User: The target is methionine--tRNA ligase. Where does this nanobody sit on it?

Target sequence: MLPGMIKDQISFPDFIKLDLRVGTILEAEIVEGSERLIKLQIDLGSEIGQRQIIAGIAQHYKAEQLVGRQVIVISNLEPKKMMGMESQGMVLAGGDEEIALLTPDKKVSNGTIIR

Starting nanobody: QVQLVESGGGLVQPGGSLRLSCAASGFSLSSPLVKLLGWFRQAPGQGLEAVAAILVAAGMNYYADSVKGRFTISRDNSKNTLYLQMNSLRAEDTAVYYCAASLKVSLGSSRSLEYWGQGTLVTVSS

Predicted structure:
Amino acid sequence: MLPGMIKDQISFPDFIKLDLRVGTILEAEIVEGSERLIKLQIDLGSEIGQRQIIAGIAQHYKAEQLVGRQVIVISNLEPKKMMGMESQGMVLAGGDEEIALLTPDKKVSNGTIIR
Amino acid sequence: QVQLVESGGGLVQPGGSLRLSCAASGFSLSSPLVKLLGWFRQAPGQGLEAVAAILVAAGMNYYADSVKGRFTISRDNSKNTLYLQMNSLRAEDTAVYYCAASLKVSLGSSRSLEYWGQGTLVTVSS
């Protein structure tokens, strides 16, 4: 996608297909053999439970600083294998040269739906 | 061999209290290898929820919002035992509760292994 290009409009029904939730990182560890990947264990509340998510953020975050942090997760992506491990969603981030994770402005319950 | 053995579950009326214990062997709860000590639960039709955990890297005790103010996680290093004090119990607290530990494989490693107890049933009914 070219920088600065505005994407086409989508309908509201298309937007609500995304299952976006708040979660808390309980564990984080650098993936052995990778300079980019961190394996996260994220609590998404009682309905969804715990999810393993692999994120390419190791060059921007140390694993230890992620523990206890709330993040926003798209929980209904198809699982993907990355270096032999399953990733069960994706954490949302923004930025170009420096990646920044999205977090709720106020603490909310894990599993809270983002709308 | 690392072992975690839960006890203290049972039947209790709403508003009652229970204390769950998790006796650890094969490692010290105060070991620098410990990344997480925690209690998880699963009720029928629900995911495996983290109820309370000691998150070593964060320097904090984590609690699910549904249990904040009612449950307290603690450890007694002299008895090598992790506790969950559950007060003001509600029907929705009915679940199998598991003790869990995440330990680094060695100092300096980012890799960890997870260890789980067998689970103890807590039933809250009027």
């Amino acid at each position: 996608m070219l920088p600065g290009m505005i994407k086409d409009q989508i309908s509201f029904p298309d937007f609500i297909k995304l299952d976006l939730r708040v979660g808390t990182i309980l564990e984080a560890e650098i993936v052995e053999g990778s300079e980019r990947l961190i394996k996260l264990q994220i609590d998404l509340g009682s309905e969804i439970g715990q999810r393993q998510i692999i994120a390419g953020i190791a060059q921007h975050y140390k694993a230890e600083q992620l523990v206890g942090r709330q993040v926003i997760v798209i929980s209904n992506l198809e699982p993907k294998k990355m270096m032999g491990m399953e990733s069960q969603g994706m954490v949302l981030a923004g930025g170009d040269e420096e990646i920044a994770l999205l977090t709720p402005d106020k603490k909310v319950s894990n599993g809270t739906i983002i709308r | 061999q690392v072992q975690l053995v839960e006890s203290g579950g049972g039947l209790v009326q709403p508003g009652g209290s229970l204390r769950l214990s998790c006796a650890a062997s094969g490692f010290s709860l105060s070991s620098p290898l410990v990344k997480l000590l925690g209690w998880f639960r699963q009720a029928p039709g629900q995911g495996l929820e983290a109820v309370a955990a000691i998150l070593v890297a964060a320097g904090m005790n984590y609690y699910a919002d549904s249990v904040k103010g009612r449950f307290t996680i603690s450890r007694d290093n002299s008895k090598n035992t992790l506790y969950l004090q559950m007060n003001s119990l509600r029907a929705e607290d009915t679940a199998v509760y598991y003790c869990a530990a995440s330990l680094k494989v060695s100092l300096g490693s980012s890799r960890s292994l997870e260890y789980w107890g067998q689970g103890t049933l807590v039933t809250v009914s009027s």

Expert: It is modelled across strands and loops where the target's hydrophobic L26 and V67 lie among acidic residues, including E27, E29 and D43. All structures and binding effects here are computed, not measured.

User: Call the best design so far the reference. What do the nanobody edits L36I and R111K do?

Expert: They are predicted to destabilize the complex greatly. L36 in CDR1 rests on target L26 and E27, while R111 in CDR3 only grazes target E29 and E32. Isoleucine branches nearer the backbone and may fit poorly, but the variant has no reliable pose to confirm this.

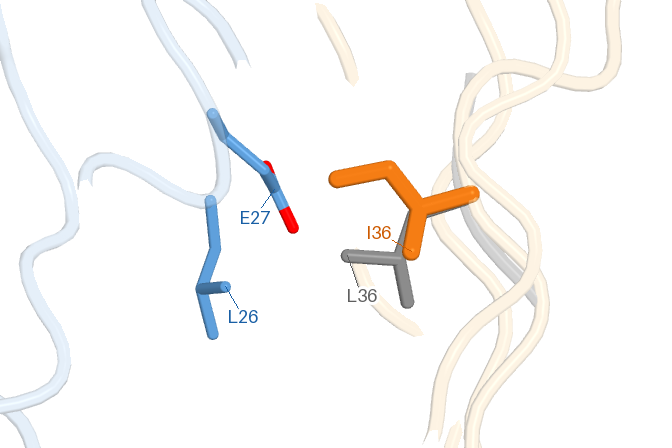
L36I is overlaid on the reference pose by target L26 and E27, with the old side chain gray, the new orange and target residues blue. In every panel, a dashed line is a polar contact in that particular model; the discussion ignores those that don't recur across predictions.

User: What about S102T, S110L and S112A in CDR3?

Expert: A large destabilization is predicted, so the start remains the reference. The serines hydrogen-bond to target E27, the I30 backbone and E29, respectively. Losing the hydroxyls at 110 and 112 may hurt, though the variant's placement is uncertain.

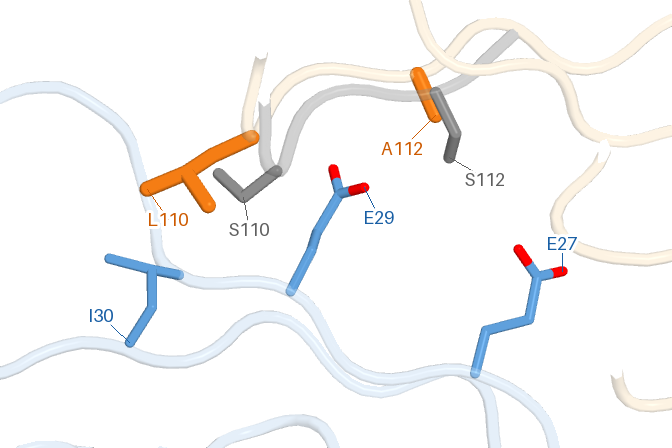
S110L and S112A are shown with target E27, E29 and I30.

User: And S28T, A57P and E114W?

Expert: This round is predicted to stabilize the complex and becomes the reference. E114 in CDR3 puts a negative charge near target E27, whereas tryptophan hydrogen-bonds to it and lies against it and target Q41. Binder K35 also gains a salt bridge to target E27. Position 28 makes no steady contact and 57 keeps its partners, so relieved repulsion is a plausible cause, though not an isolated one.

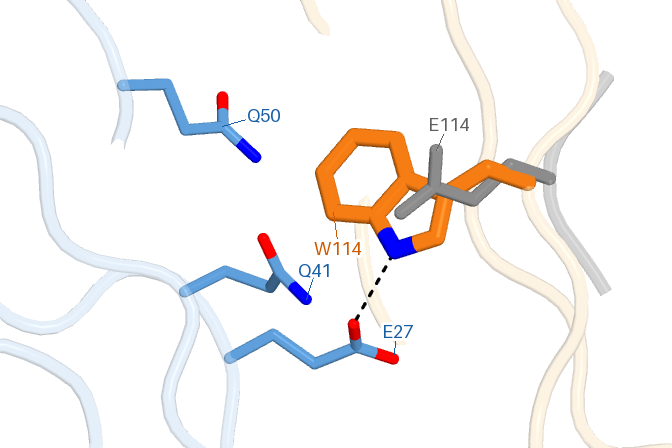
E114W is shown with target E27, Q41 and Q50.

User: How do L55F, S110R and R111Y fare?

Expert: They are predicted to destabilize the complex severely. L55 in CDR2 covers target L26 and V67, S110 bonds to the target I30 backbone, and R111 is peripheral. Extra bulk at 55 or 110 might crowd the site, but no dependable pose emerges.

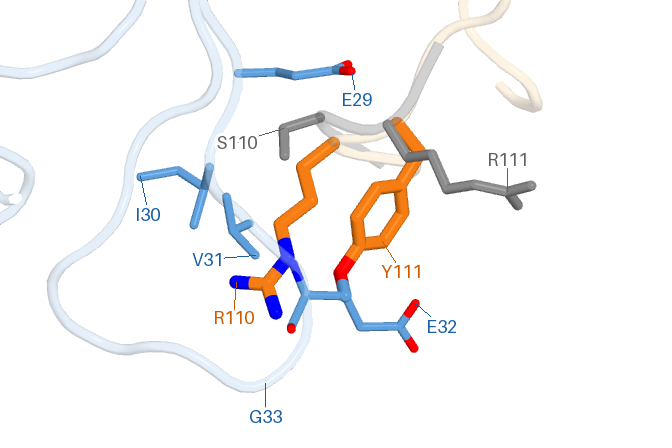
S110R and R111Y appear beside target E29 through G33.

User: What of S102E, S110T and W114Y?

Expert: The complex is predicted to be far less stable, with its geometry unresolved. In the reference, S102 and W114 both hydrogen-bond to target E27, and S110 touches target E29. Glutamate at 102 could repel that acidic patch, although the other edits may contribute.

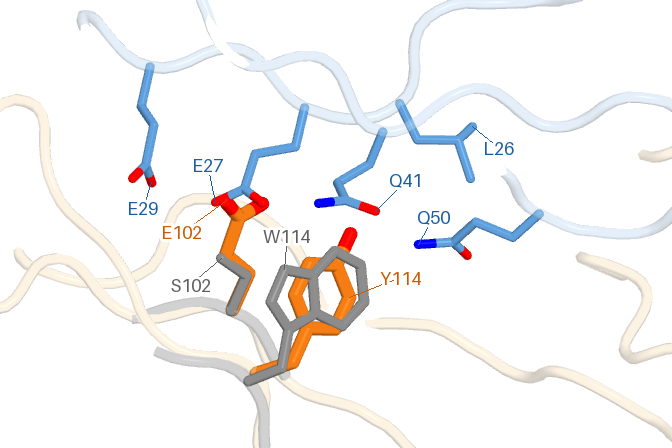
W114Y and S102E are overlaid on the reference pose near target E27, E29 and Q41.

User: What happens with P57A and V105P?

Expert: They are predicted to stabilize the complex, and both carry forward. The restored alanine touches target E64 and V67 as proline does, and CDR3 position 105 has no steady contact either way. Elsewhere, binder Y62 gains packing on target D43 while binder F40 loses target L26. Proline may stiffen CDR3, but the contacts offer no clear explanation.

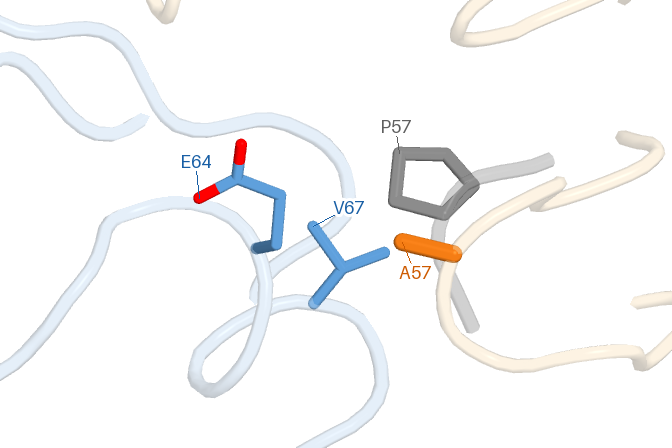
P57A is shown with target E64 and V67.

User: And A58S, R111I and S112D?

Expert: These are predicted to destabilize the complex sharply, leaving no trustworthy pose. In this reference, A58 touches target V67, R111 forms a salt bridge with target E32, and S112 bonds to target E27 and E29. Removing a positive charge and adding a negative one probably suits these glutamates poorly.

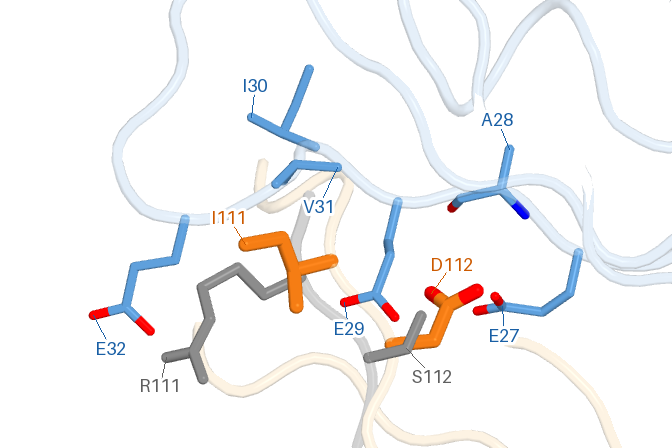
S112D and R111I are overlaid on the reference pose along target E27 through E32.

User: What do K35R, A58V and S110T give?

Expert: A large predicted destabilization. Arginine keeps lysine's bonds to target E27 and the A28 backbone, and valine still meets target V67. T110, however, loses the backbone hydrogen bond and packing with target I30. Its branching may displace the loop, though the round cannot separate the edits.

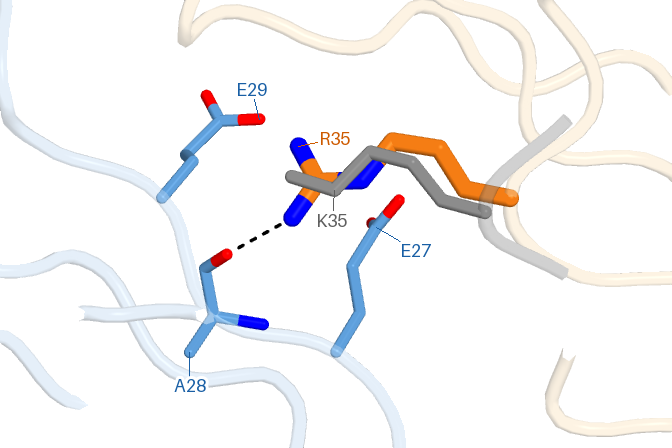
K35R is shown with target E27, A28 and E29.

User: How about T28S, M60I and W114R?

Expert: They are predicted to stabilize the complex, giving a new reference. Where W114 simply leans on target E27, arginine forms a salt bridge with it and a hydrogen bond to target Q50, while binder K35 gives up its own bridge to E27. Position 28 stays out of steady contact, and 60 loses a faint touch on target G68. Charge pairing at 114 is the likeliest contributor, but is not tested alone.

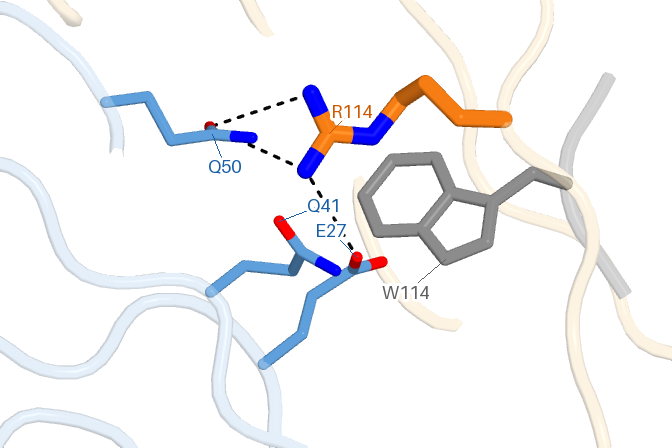
W114R is shown with target E27, Q41 and Q50.

User: What follows from L36I, Y62F and S102G?

Expert: The round is predicted to destabilize the complex heavily. Y62 in CDR2 lies on target T24 and L26 and hydrogen-bonds to target D43 and N110. Phenylalanine lacks its hydroxyl, glycine lacks the one S102 offers target E27, and L36I may disturb packing on target L26. Without a credible pose, each remains a suspect.

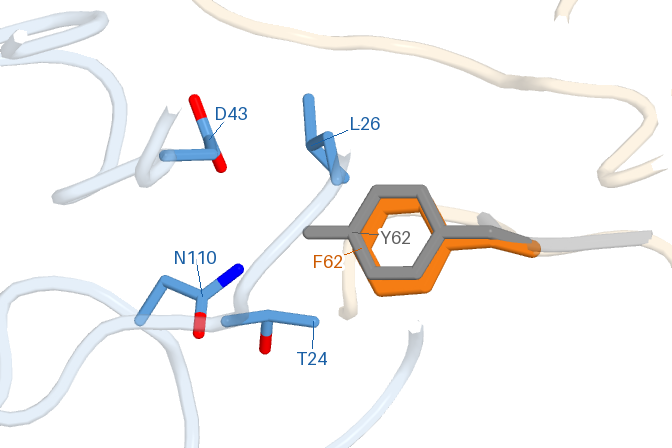
Y62F is overlaid on the reference pose among target T24, L26, D43 and N110.

User: And R111K alone?

Expert: Predicted stability is essentially unchanged, so the reference keeps arginine. Lysine turns a glancing contact with target E32 into packing and a salt bridge, perhaps too exposed to water to add much. This points toward L36I as the problem in the first round, although the background differs.

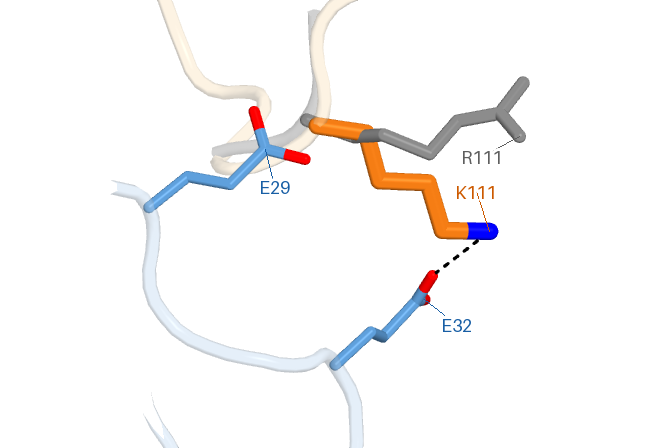
R111K is shown with target E29 and E32.

User: What about A58D, Y62R and S102R?

Expert: They are predicted to destabilize the complex greatly, and the variant cannot be placed reliably. Charges replace alanine against target V67, the ring on target T24 and L26, and the small serine at target E27. Opposite charge alone apparently cannot make up for a poorer fit.

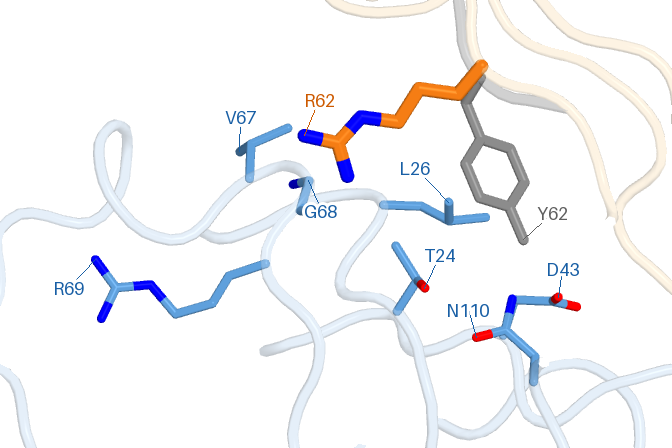
Y62R is overlaid on the reference pose near target T24, L26, D43 and N110.

User: How do A57H, A58L and S112F do?

Expert: A steep loss of stability is predicted. Histidine loses alanine's contacts with target E64 and V67, while L58 still reaches V67. F112 lies against target E27 and keeps its backbone bond to target E29, but loses serine's side-chain bond. Binder K35 also releases target A28, suggesting that the added bulk shifts the interface.

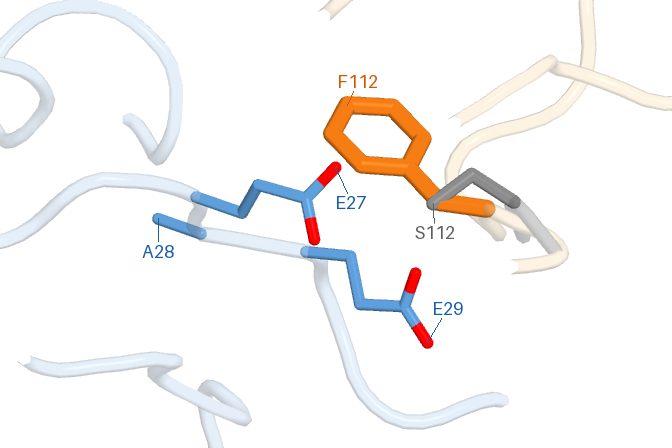
S112F is shown with target E27, A28 and E29.

User: What does L113E do?

Expert: It is predicted to stabilize the complex and joins the reference. Neither side chain at this CDR3 position contacts the target steadily. Binder framework residues F40 and L48 gain contacts with target Q50, while the hydrogen bonds from Y62 to target D43 and R114 to target Q50 disappear. The effect seems indirect, and its cause is unclear.

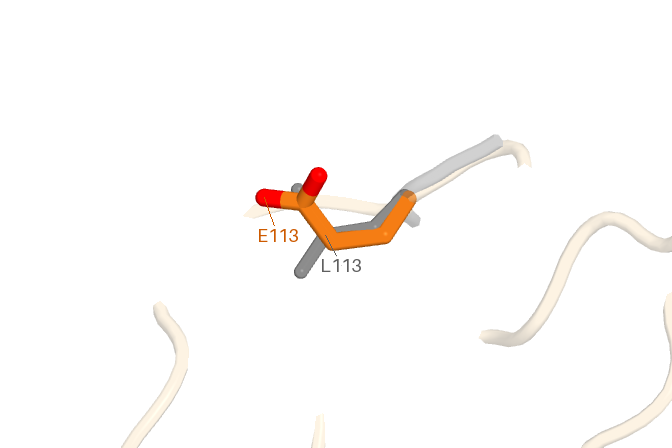
L113E is shown with no target residue close enough to draw.

User: And L55H?

Expert: This edit is predicted to destabilize the complex strongly. Leucine spans target L26 and V67, whereas histidine retains only V67, and nearby binder A57 loses target E64. A flat, polar ring probably covers this hydrophobic patch less well. Shape may matter too, since the round containing L55F also fares badly.

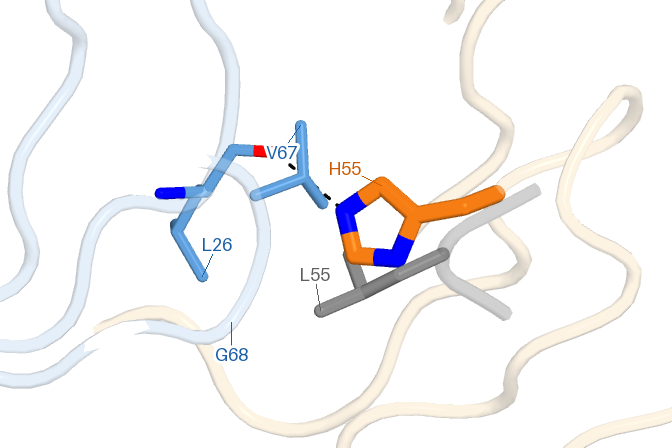
L55H is shown with target L26, V67 and G68.

User: What about K35Q, A57Y and S102G?

Expert: They are predicted to destabilize the complex by a wide margin. Glutamine loses lysine's salt bridge to target E29 and its bond to the A28 backbone. Tyrosine keeps target E64 but loses V67, and glycine gives up the hydrogen bond to target E27. Any of these losses could contribute.

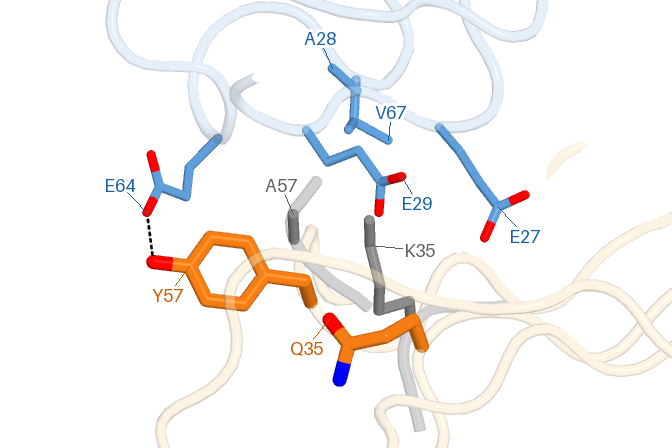
K35Q and A57Y are shown with target E27, A28, E29, E64 and V67.

User: Which design is best overall, and what does this target want?

Expert: The reference from the L113E round is best, with a complex predicted to be far more stable than the starting one. Its net edits are M60I, V105P, L113E and E114R.

Final nanobody: QVQLVESGGGLVQPGGSLRLSCAASGFSLSSPLVKLLGWFRQAPGQGLEAVAAILVAAGINYYADSVKGRFTISRDNSKNTLYLQMNSLRAEDTAVYYCAASLKPSLGSSRSERYWGQGTLVTVSS

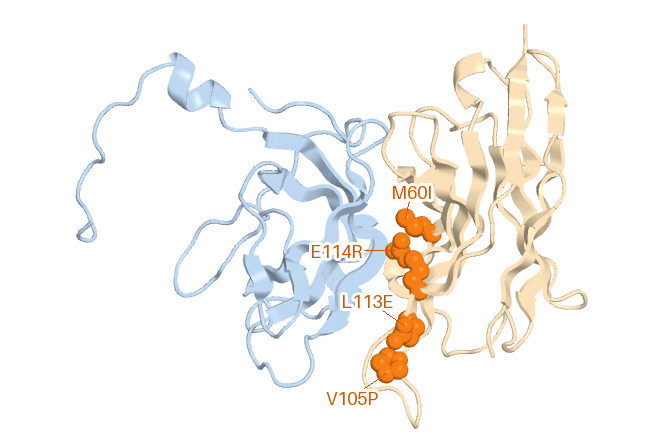
The final complex shows the target in pale blue and the binder in pale orange, with side chains that differ from the start as orange spheres.

The predictions favor positive charges and small hydrogen-bond donors facing target E27 and E29: binder K35, R114, S102 and S112, with S110 nearby at target E32. Around target L26 and V67, they favor leucine at binder 36 and 55, tyrosine at 62, and small alanines at 57 and 58. The binder's framework adds F40 packing, backbone bonds from G47, L48 and A50, and D65 bonds to target S109. Binder I60, P105 and E113 are retained without steady contacts.

The predictions disfavor histidine at 55. They also argue against acids aimed at the target's glutamates, bulky replacements for small contact residues, and removal of bonding hydroxyls, though those lessons rest on combined edits.